An aspartate on a helix lay at the heart of the target site, near a tryptophan and a loop bearing a lysine and an arginine. The target was a biotin-protein ligase N-terminal domain-containing protein, possibly a single domain of it, and the binder was a 66-residue helical minibinder. All structures were predicted, and all changes in binding came from a model's scoring of those interfaces, not from measurement.

Target: MPKTKLALFNHHPECSIDCCNGMIEALSPEYRVDLFTKEQFNRVILKDYAAVMFPGGIGDSHTHYNFFTRRQGNMLAEYVETGGKYIGICMGAYWAGPWYFDLLEGIDVVQYIKRPGTEIKRSYGTTANITWCDNEYSLKNYDMFFYDGCTFIGDENTFETVARYANGDPMAIVQGNIGLIGCHPESEQHWYDKRYLKKHWHHREHHKLLKQFVNDLL

Starting binder: MEFSSPEAAEELRSKYTEEELLDVYDAYQRMKAKGIDISLEDFIRAAHKFPHGDDDLEYYLRNNYR

Here is the predicted structure of the unmutated complex.
């Protein structure tokens, strides 16, 4: 039986190679992950895919402000409106927000480090302590890789919160066909090759969370 | 670890903690083992831009250094 196909956007330098590789590693045992670039964007047949995915990035908001065309945004909006799934991690989650694709209903996607009561106050590669809502009976705590990840501001009655940061802000959400994650469950062992990070290597347990998030959305 | 000059050492130690410099030095050694030809000072300055794993940094280095 052929694997379900997922489309993963990949365009350098805006997209991180590490983030793309992490998503491929975490999801490829169960899914077929096909890459597409910005040059291929207008030619990709999104309806052939169960979801379109957008990875984390490198660079700042100024390099991303006018990165996508209106046509590209309209293609995604139509895909989502007709049953397509959008999955965004970190920058891919920011891109779902009102400054980019504007796919969400009443939700702003904002920097977690700028929020009140946060344990992380500056931009660097670290871990965020988060609580993942495994199901209605189970909440589990994790130290998940974080680099300038987002949170989601809006009426919490209009979206499902799958995971939360330590201050209570949403870290992972689902609204309709759109699934967004602020931290990096796709991170791989070599991301943790720093003295302050080595103890936080998750031994692929966070890859299981990502797989479950994707399975539940589809 | 040894820098190319006292001025470089002063600059970089003023920006980064010793632990941060040691971690970047470990990454530097991994990249040198892959055949990337770059000075330690240039590596430290580049590495700060790529906070995830090694793949972004390796791509950048191979396209900008020998």
């Amino acid at each position: 039986m052929p694997k379900t196909k997922l489309a993963l956007f990949n365009h350098h330098p805006e997209c991180s190679i590490d983030c793309c590789n992490g998503m491929i590693e975490a999801l490829s045992p169960e899914y077929r992950v096909d890459l597409f670039t910005k040059e291929q964007f207008n030619r990709v047949i999104l309806k052939d895919y169960a979801a379109v995915m957008f990875p984390g990035g490198i660079g700042d908001s100024h390099t991303h402000y006018n990165f996508f065309t209106r046509r590209q945004g309209n293609m995604l909006a139509e895909y989502v409106e007709t049953g397509g799934k959008y999955i965004g991690i970190c920058m891919g989650a920011y891109w779902a927000g009102p400054w980019y694709f504007d796919l969400l209903e009443g939700i702003d996607v904002v920097q977690y480090i700028k929020r009140p009561g946060t344990e992380i106050k500056r931009s660097y590669g670290t871990t965020a302590n988060i609580t993942w809502c495994d199901n209605e009976y189970s909440l589990k705590n994790y130290d998940m890789f974080f680099y300038d990840g987002c949170t989601f501001i809006g009426d919490e009655n209009t979206f499902e919160t799958v995971a939360r940061y330590a201050n209570g802000d949403p870290m992972a959400i689902v609204q309709g066909n759109i699934g967004l994650i602020g931290c990096h469950p796709e991170s791989e062992q070599h991301w943790y090759d720093k003295r302050y990070l080595k103890k936080h290597w998750h031994h692929r347990e966070h890859h299981k969370l990502l797989k479950q998030f994707v399975n539940d959305l589809l | 670890m040894e820098f190319s000059s006292p001025e470089a050492a002063e600059e970089l130690r003023s920006k980064y903690t010793e632990e941060e410099l040691l971690d970047v030095y470990d990454a530097y050694q991994r990249m040198k083992a892959k055949g990337i030809d770059i000075s330690l000072e240039d590596f430290i300055r580049a590495a700060h831009k790529f906070p995830h794993g090694d793949d972004d940094l390796e791509y950048y280095l191979r396209n900008n250094y020998r």

Every swap was made in the binder, and each candidate was compared with the parent sequence, the best design up to that point.

## Candidate 1

Phe50Leu/Pro51Lys/Asp55Glu altered loop residues resting on target Ile58 and Tyr147, and a helix 4 aspartate hydrogen-bonded to target Asp18 and Asn21. The candidate was far inferior by the score. No reliable pose emerged, so the cost could not be assigned to one swap.

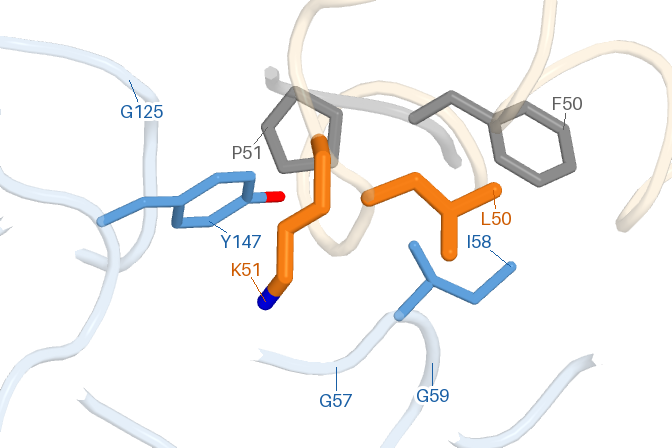
Pro51Lys and Phe50Leu near target Ile58 and Tyr147, with old side chains gray, new ones orange and target residues blue. The close-ups each come from a single predicted structure, whose polar contacts are dashed; the text goes by what most predictions agree on, which may be fewer bonds.

## Candidate 2

In Phe50Tyr/Asp56Glu, the phenylalanine had touched target Ile58, while the helix 4 aspartate had hydrogen-bonded to target Ser16 and the backbone of Ile17. The pair was computed to be unfavorable. Tyr50 still met Ile58, and Glu56 kept those bonds but stopped packing on Ile17 and Asp18. Binder Gly53 and Asp54 lost backbone bonds to target Asp18 and His190, suggesting that the longer acid displaced this stretch.

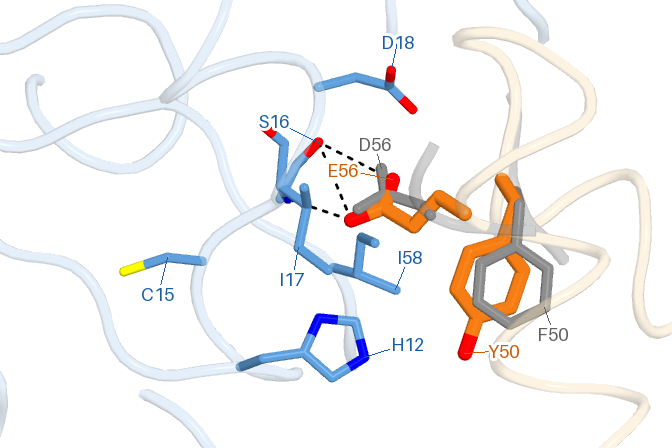
Asp56Glu and Phe50Tyr with target Ser16, Ile17, Asp18 and Ile58.

## Candidate 3

Leu22Ile/Asp23Thr/Phe50Arg replaced a leucine grazing target Arg195, an aspartate salt-bridged to it, and the ring on target Ile58. By the score, this was greatly inferior. The binder could not be placed with confidence. Losing the helix 2 salt bridge and setting a charge against a hydrophobic residue were both plausible causes.

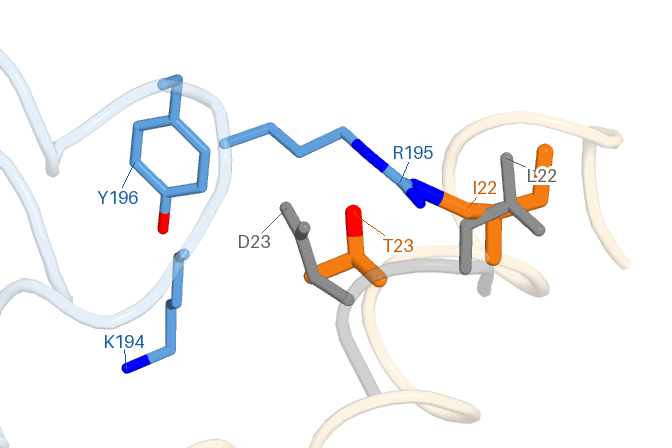
Asp23Thr and Leu22Ile beside target Lys194, Arg195 and Tyr196.

## Candidate 4

Asp26Pro/Asp56Tyr removed another salt bridge to target Arg195 and the carboxylate bonded to target Ser16 and Ile17. It was computed to be strongly unfavorable, and its pose was uncertain. Proline may have distorted helix 2, and tyrosine may have been too large for position 56.

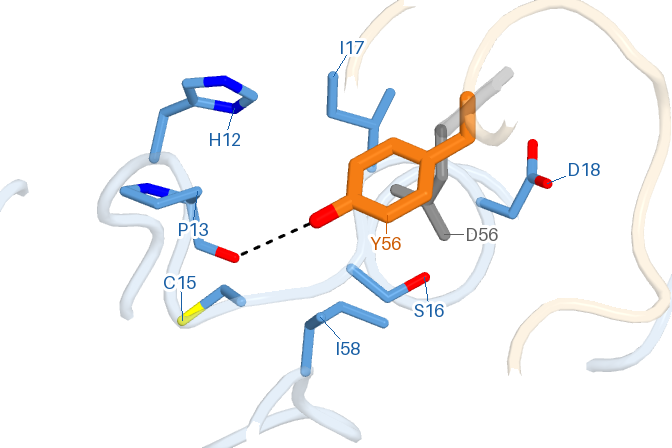
Asp56Tyr among target His12, Ser16, Ile17, Asp18 and Ile58.

## Candidate 5

Leu22Glu/Asp56Leu changed the leucine at the fringe of target Arg195 and, again, the aspartate at target Ser16. The result was much inferior by the score, with no dependable pose. Leucine is close to aspartate in size, but its side chain cannot accept hydrogen bonds, which may have mattered.

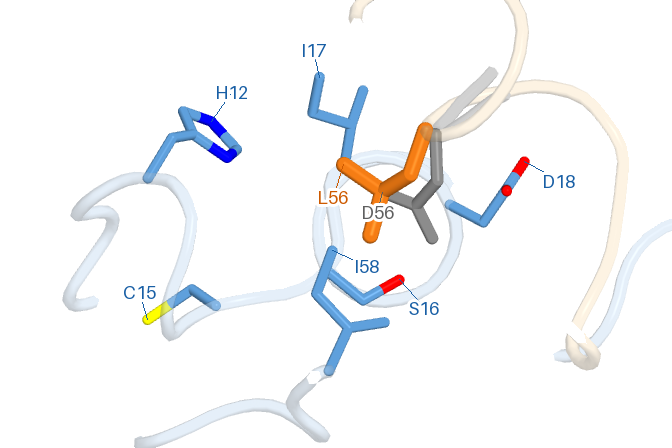
Asp56Leu laid onto the parent's pose, with target Ser16, Ile17 and Asp18.

## Candidate 6

Glu19Ala/Arg30Ala/Tyr59Gln took away packing on target Arg195, a faint contact with target Asp193, and a ring lying on target Ile17. Together they were computed to be highly unfavorable. The binding arrangement was unresolved, perhaps because both helix 2 and helix 4 gave up contact surface.

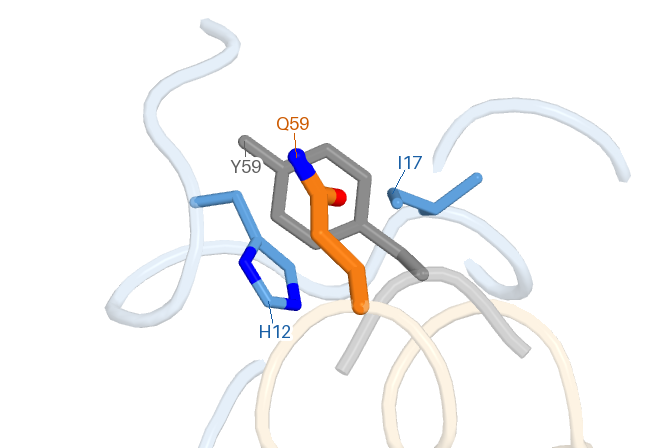
Tyr59Gln next to target His12 and Ile17.

## Candidate 7

Phe50Met/His52Tyr exchanged the loop residue on target Ile58 and a histidine touching target Asp18, Cys19 and Trp191. This candidate was superior by the score and became the parent sequence.

Met50 stayed on Ile58. Tyr52 kept the histidine's partners, added target Ser16, Phe145, Tyr147 and His184, and hydrogen-bonded to the backbone of target Gly57. The longer ring probably filled this aromatic pocket better, with its hydroxyl anchoring it, although the two swaps were not tested apart.

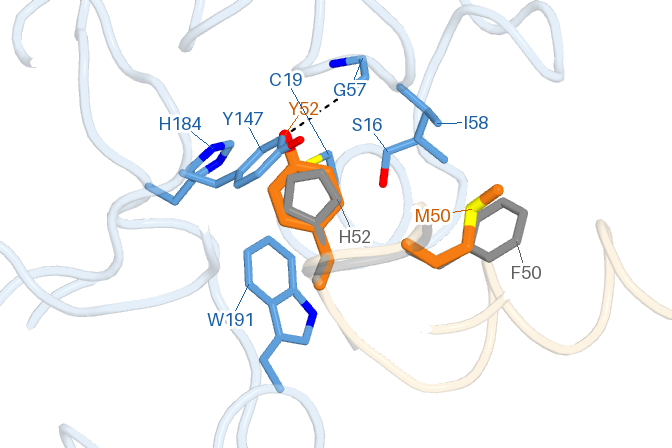
His52Tyr and Phe50Met with target Gly57, Ile58, Tyr147, His184 and Trp191.

## Candidate 8

Lys15Leu/Tyr16Phe/Ala46Ile involved helix 1, the following loop and helix 3, at positions with no lasting target contact. The set was computed to be favorable and was carried forward.

Leu15 made a backbone hydrogen bond to target Arg122, and Phe16 packed on target Tyr124, while Ile46 remained off the interface. Binder Glu20 gained a salt bridge to Arg122 and packing on target Tyr196, and binder Pro51 reached Tyr124. This wider footprint apparently outweighed losses that included binder Asp54's bond to target His190. Removing the lysine's charge may have eased the approach to Arg122.

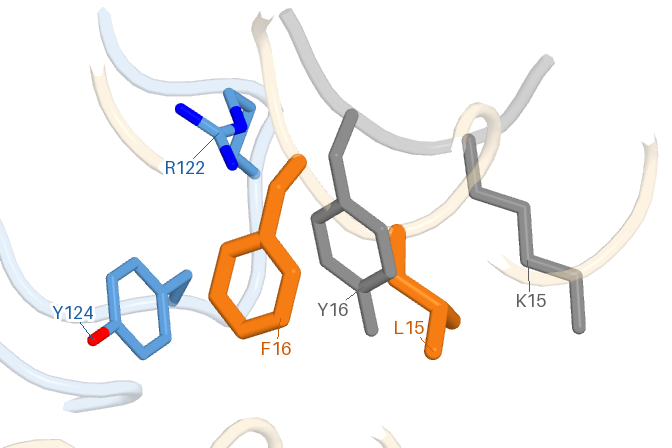
Tyr16Phe and Lys15Leu by target Arg122 and Tyr124, with the old binder laid onto the new pose.

## Candidate 9

Glu19Asp/Asp56Phe shortened an acid lying against target Arg195 and replaced the one bonded to target Ser16 and Ile17. The score marked it far inferior, and no trustworthy pose was found. As with tyrosine, a ring at position 56 probably suited the polar spot poorly.

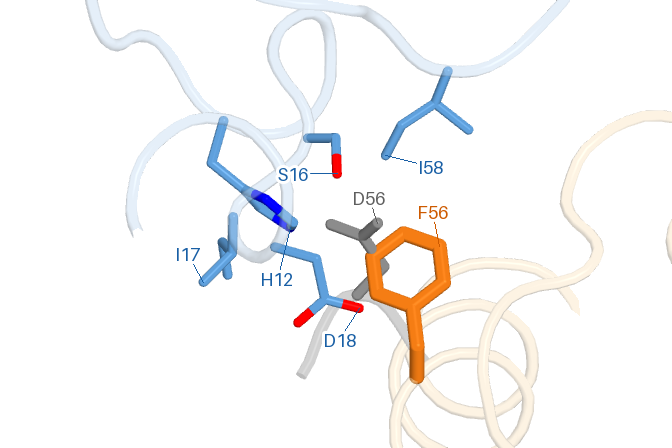
Asp56Phe with target Ser16, Ile17, Asp18 and Ile58.

## Candidate 10

Asp55Asn/Glu58Leu neutralized two helix 4 acids. The first had sat close to the like charge of target Asp18 while bonding to target Asn21, and the second had no steady partner on the target. The change was computed to be favorable, giving a new parent sequence.

Asn55 kept its packing and backbone bond and added a hydrogen bond to Asp18, though the Asn21 bond disappeared. Binder Lys49 gained a backbone bond to target Tyr147. Trading repulsion for a hydrogen-bond donor was the likeliest explanation, but Leu58, still off the interface, could have helped through helix stability or overall charge.

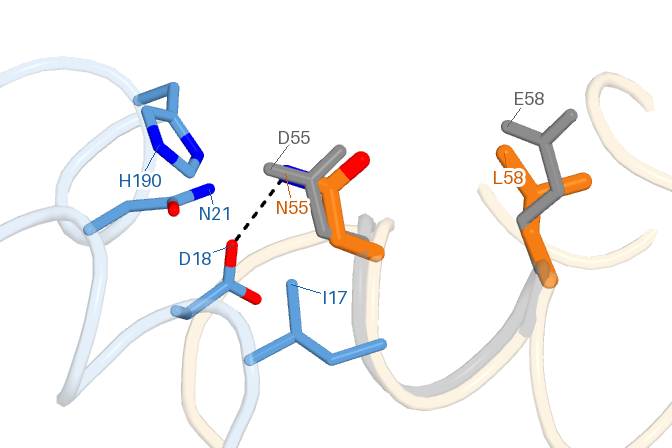
Asp55Asn and Glu58Leu near target Ile17, Asp18, Asn21 and His190.

## Candidate 11

Leu15Tyr/Asp23Lys/Asp54Ser affected the backbone contact with target Arg122, a salt bridge to target Arg195, and glancing contacts with target Asp18 and His190. It proved markedly inferior by the score and lacked a credible pose. Lys23 would have faced target Lys194 and Arg195, making repulsion a reasonable suspect.

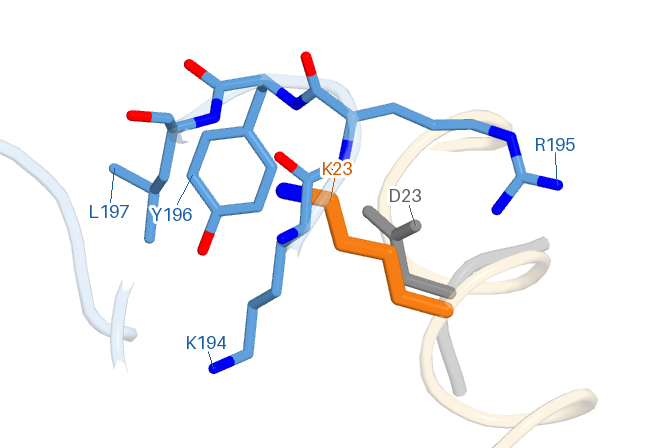
Asp23Lys laid onto the parent's pose, beside target Lys194 and Arg195.

## Candidate 12

Ala47Leu/Tyr52Leu replaced an alanine brushing target Tyr124 and the tyrosine in the aromatic pocket. These swaps were computed to be very unfavorable. Leu47 found no steady contact, and Leu52 touched only target Ile58. Binder His48, Lys49 and Met50 also lost contacts, suggesting that the tyrosine had held the surrounding segment in place.

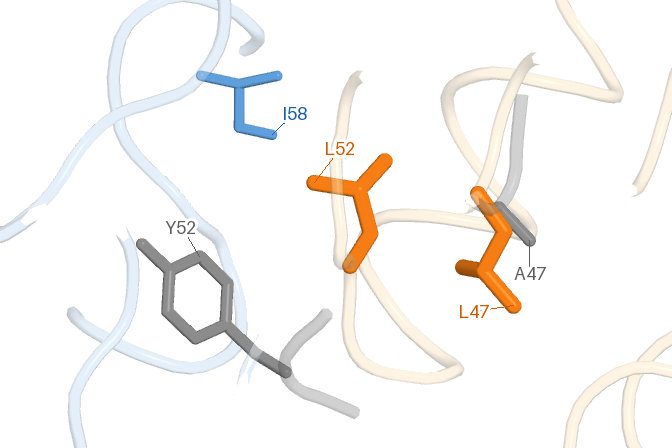
Tyr52Leu and Ala47Leu with target Ile58, the old binder laid onto the new pose.

## Candidate 13

Ile44Ala/Tyr52Phe/Gly53Phe changed a helix 3 residue off the interface, the pocket tyrosine, and a glycine whose backbone bonded to target Asp18. By the score, the candidate was far inferior.

Phe52 moved out to target Tyr124, Gly125 and Lys194, while Phe53 took over pocket contacts with target Phe145, Tyr147 and Trp191. The bond to target Gly57 was gone, as was binder Met50's packing. A ring in the pocket thus seemed insufficient without the hydroxyl and the original loop shape, though Ala44 might also have loosened the fold.

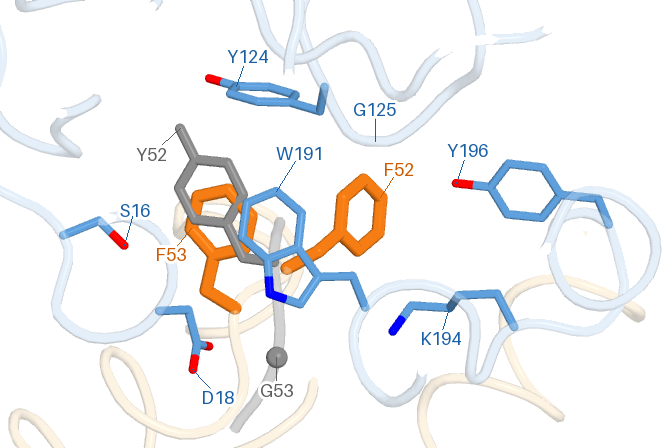
Tyr52Phe and Gly53Phe with target Asp18, Tyr124, Trp191 and Lys194.

## Candidate 14

Glu20Phe/Asp56His removed the salt bridge to target Arg122 and the carboxylate at target Ser16 and Ile17. The computed effect was severely unfavorable, with no convincing pose. Either loss could have been responsible, and histidine, though polar, may have been a poor match for aspartate's shape and charge.

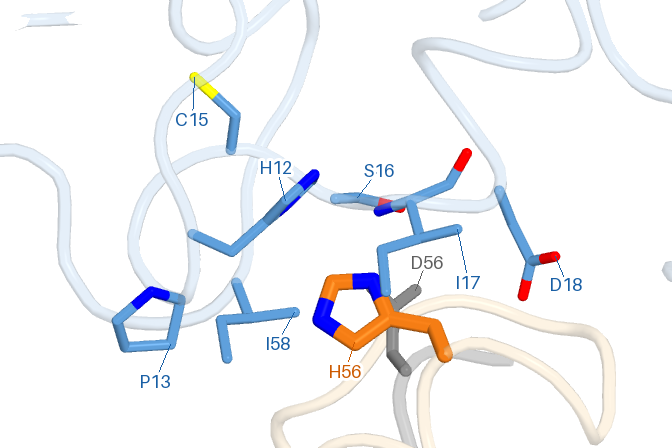
Asp56His laid onto the parent's pose, with target Ser16, Ile17 and Asp18.

## Candidate 15

Asp26Gly/Ala47Ser/Gly53Arg altered a salt bridge to target Arg195, a light touch on target Tyr124, and the glycine at target Asp18. This combination was substantially inferior by the score. No pose could be trusted, although crowding in the loop and a weakened helix 2 were possible reasons.

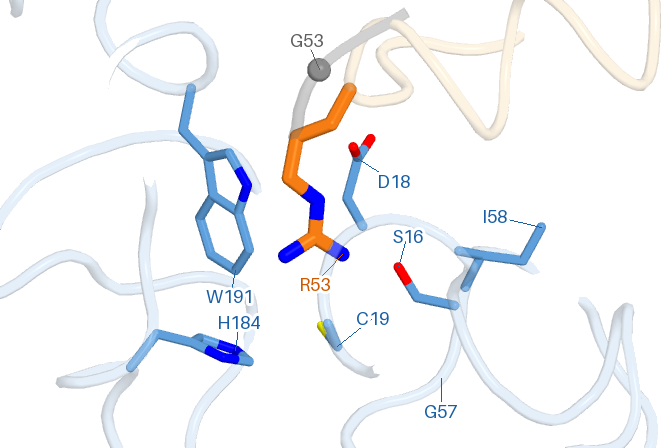
Gly53Arg near target Asp18, Gly57, His184 and Trp191.

## The resulting design

Candidate 10 was the best overall, carrying Lys15Leu/Tyr16Phe/Ala46Ile/Phe50Met/His52Tyr/Asp55Asn/Glu58Leu. It was far superior to the start by the score, and its interface was predicted with confidence.

Final binder: MEFSSPEAAEELRSLFTEEELLDVYDAYQRMKAKGIDISLEDFIRIAHKMPYGDNDLLYYLRNNYR

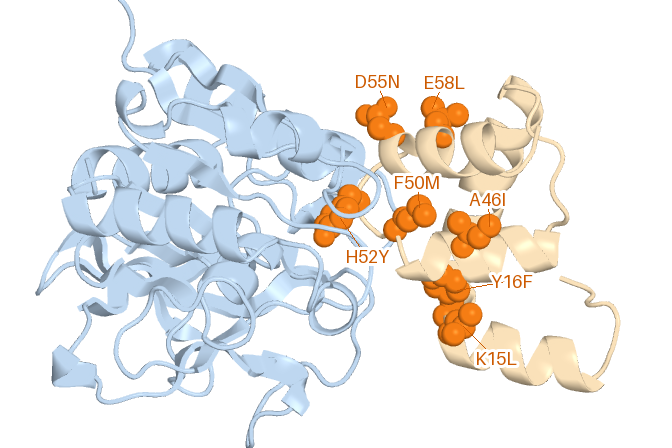
The final complex, with the target pale blue, the binder pale orange and side chains differing from the start as orange spheres.

## What the predictions favored

The predictions favored tyrosine at binder position 52, filling the pocket of target Phe145, Tyr147, His184 and Trp191 and bonding to the Gly57 backbone, with glycine beside it at 53. In helix 4, they favored a neutral hydrogen-bond donor at 55 facing target Asp18, a short carboxylate at 56 for target Ser16 and Ile17, and the retained Tyr59 on Ile17. In helix 2, the preferred design kept acids at 19, 23 and 26 around target Arg195, and at 20 for target Arg122. Binder Phe16 and Pro51 on target Tyr124, and Met50 on target Ile58, supplied hydrophobic packing.

Designs were predicted to fare worse when they replaced Asp56, removed the helix 2 salt bridges, gave position 53 a large side chain, or put leucine or phenylalanine at 52. Because swaps always came in groups, these preferences remained inferences about individual positions.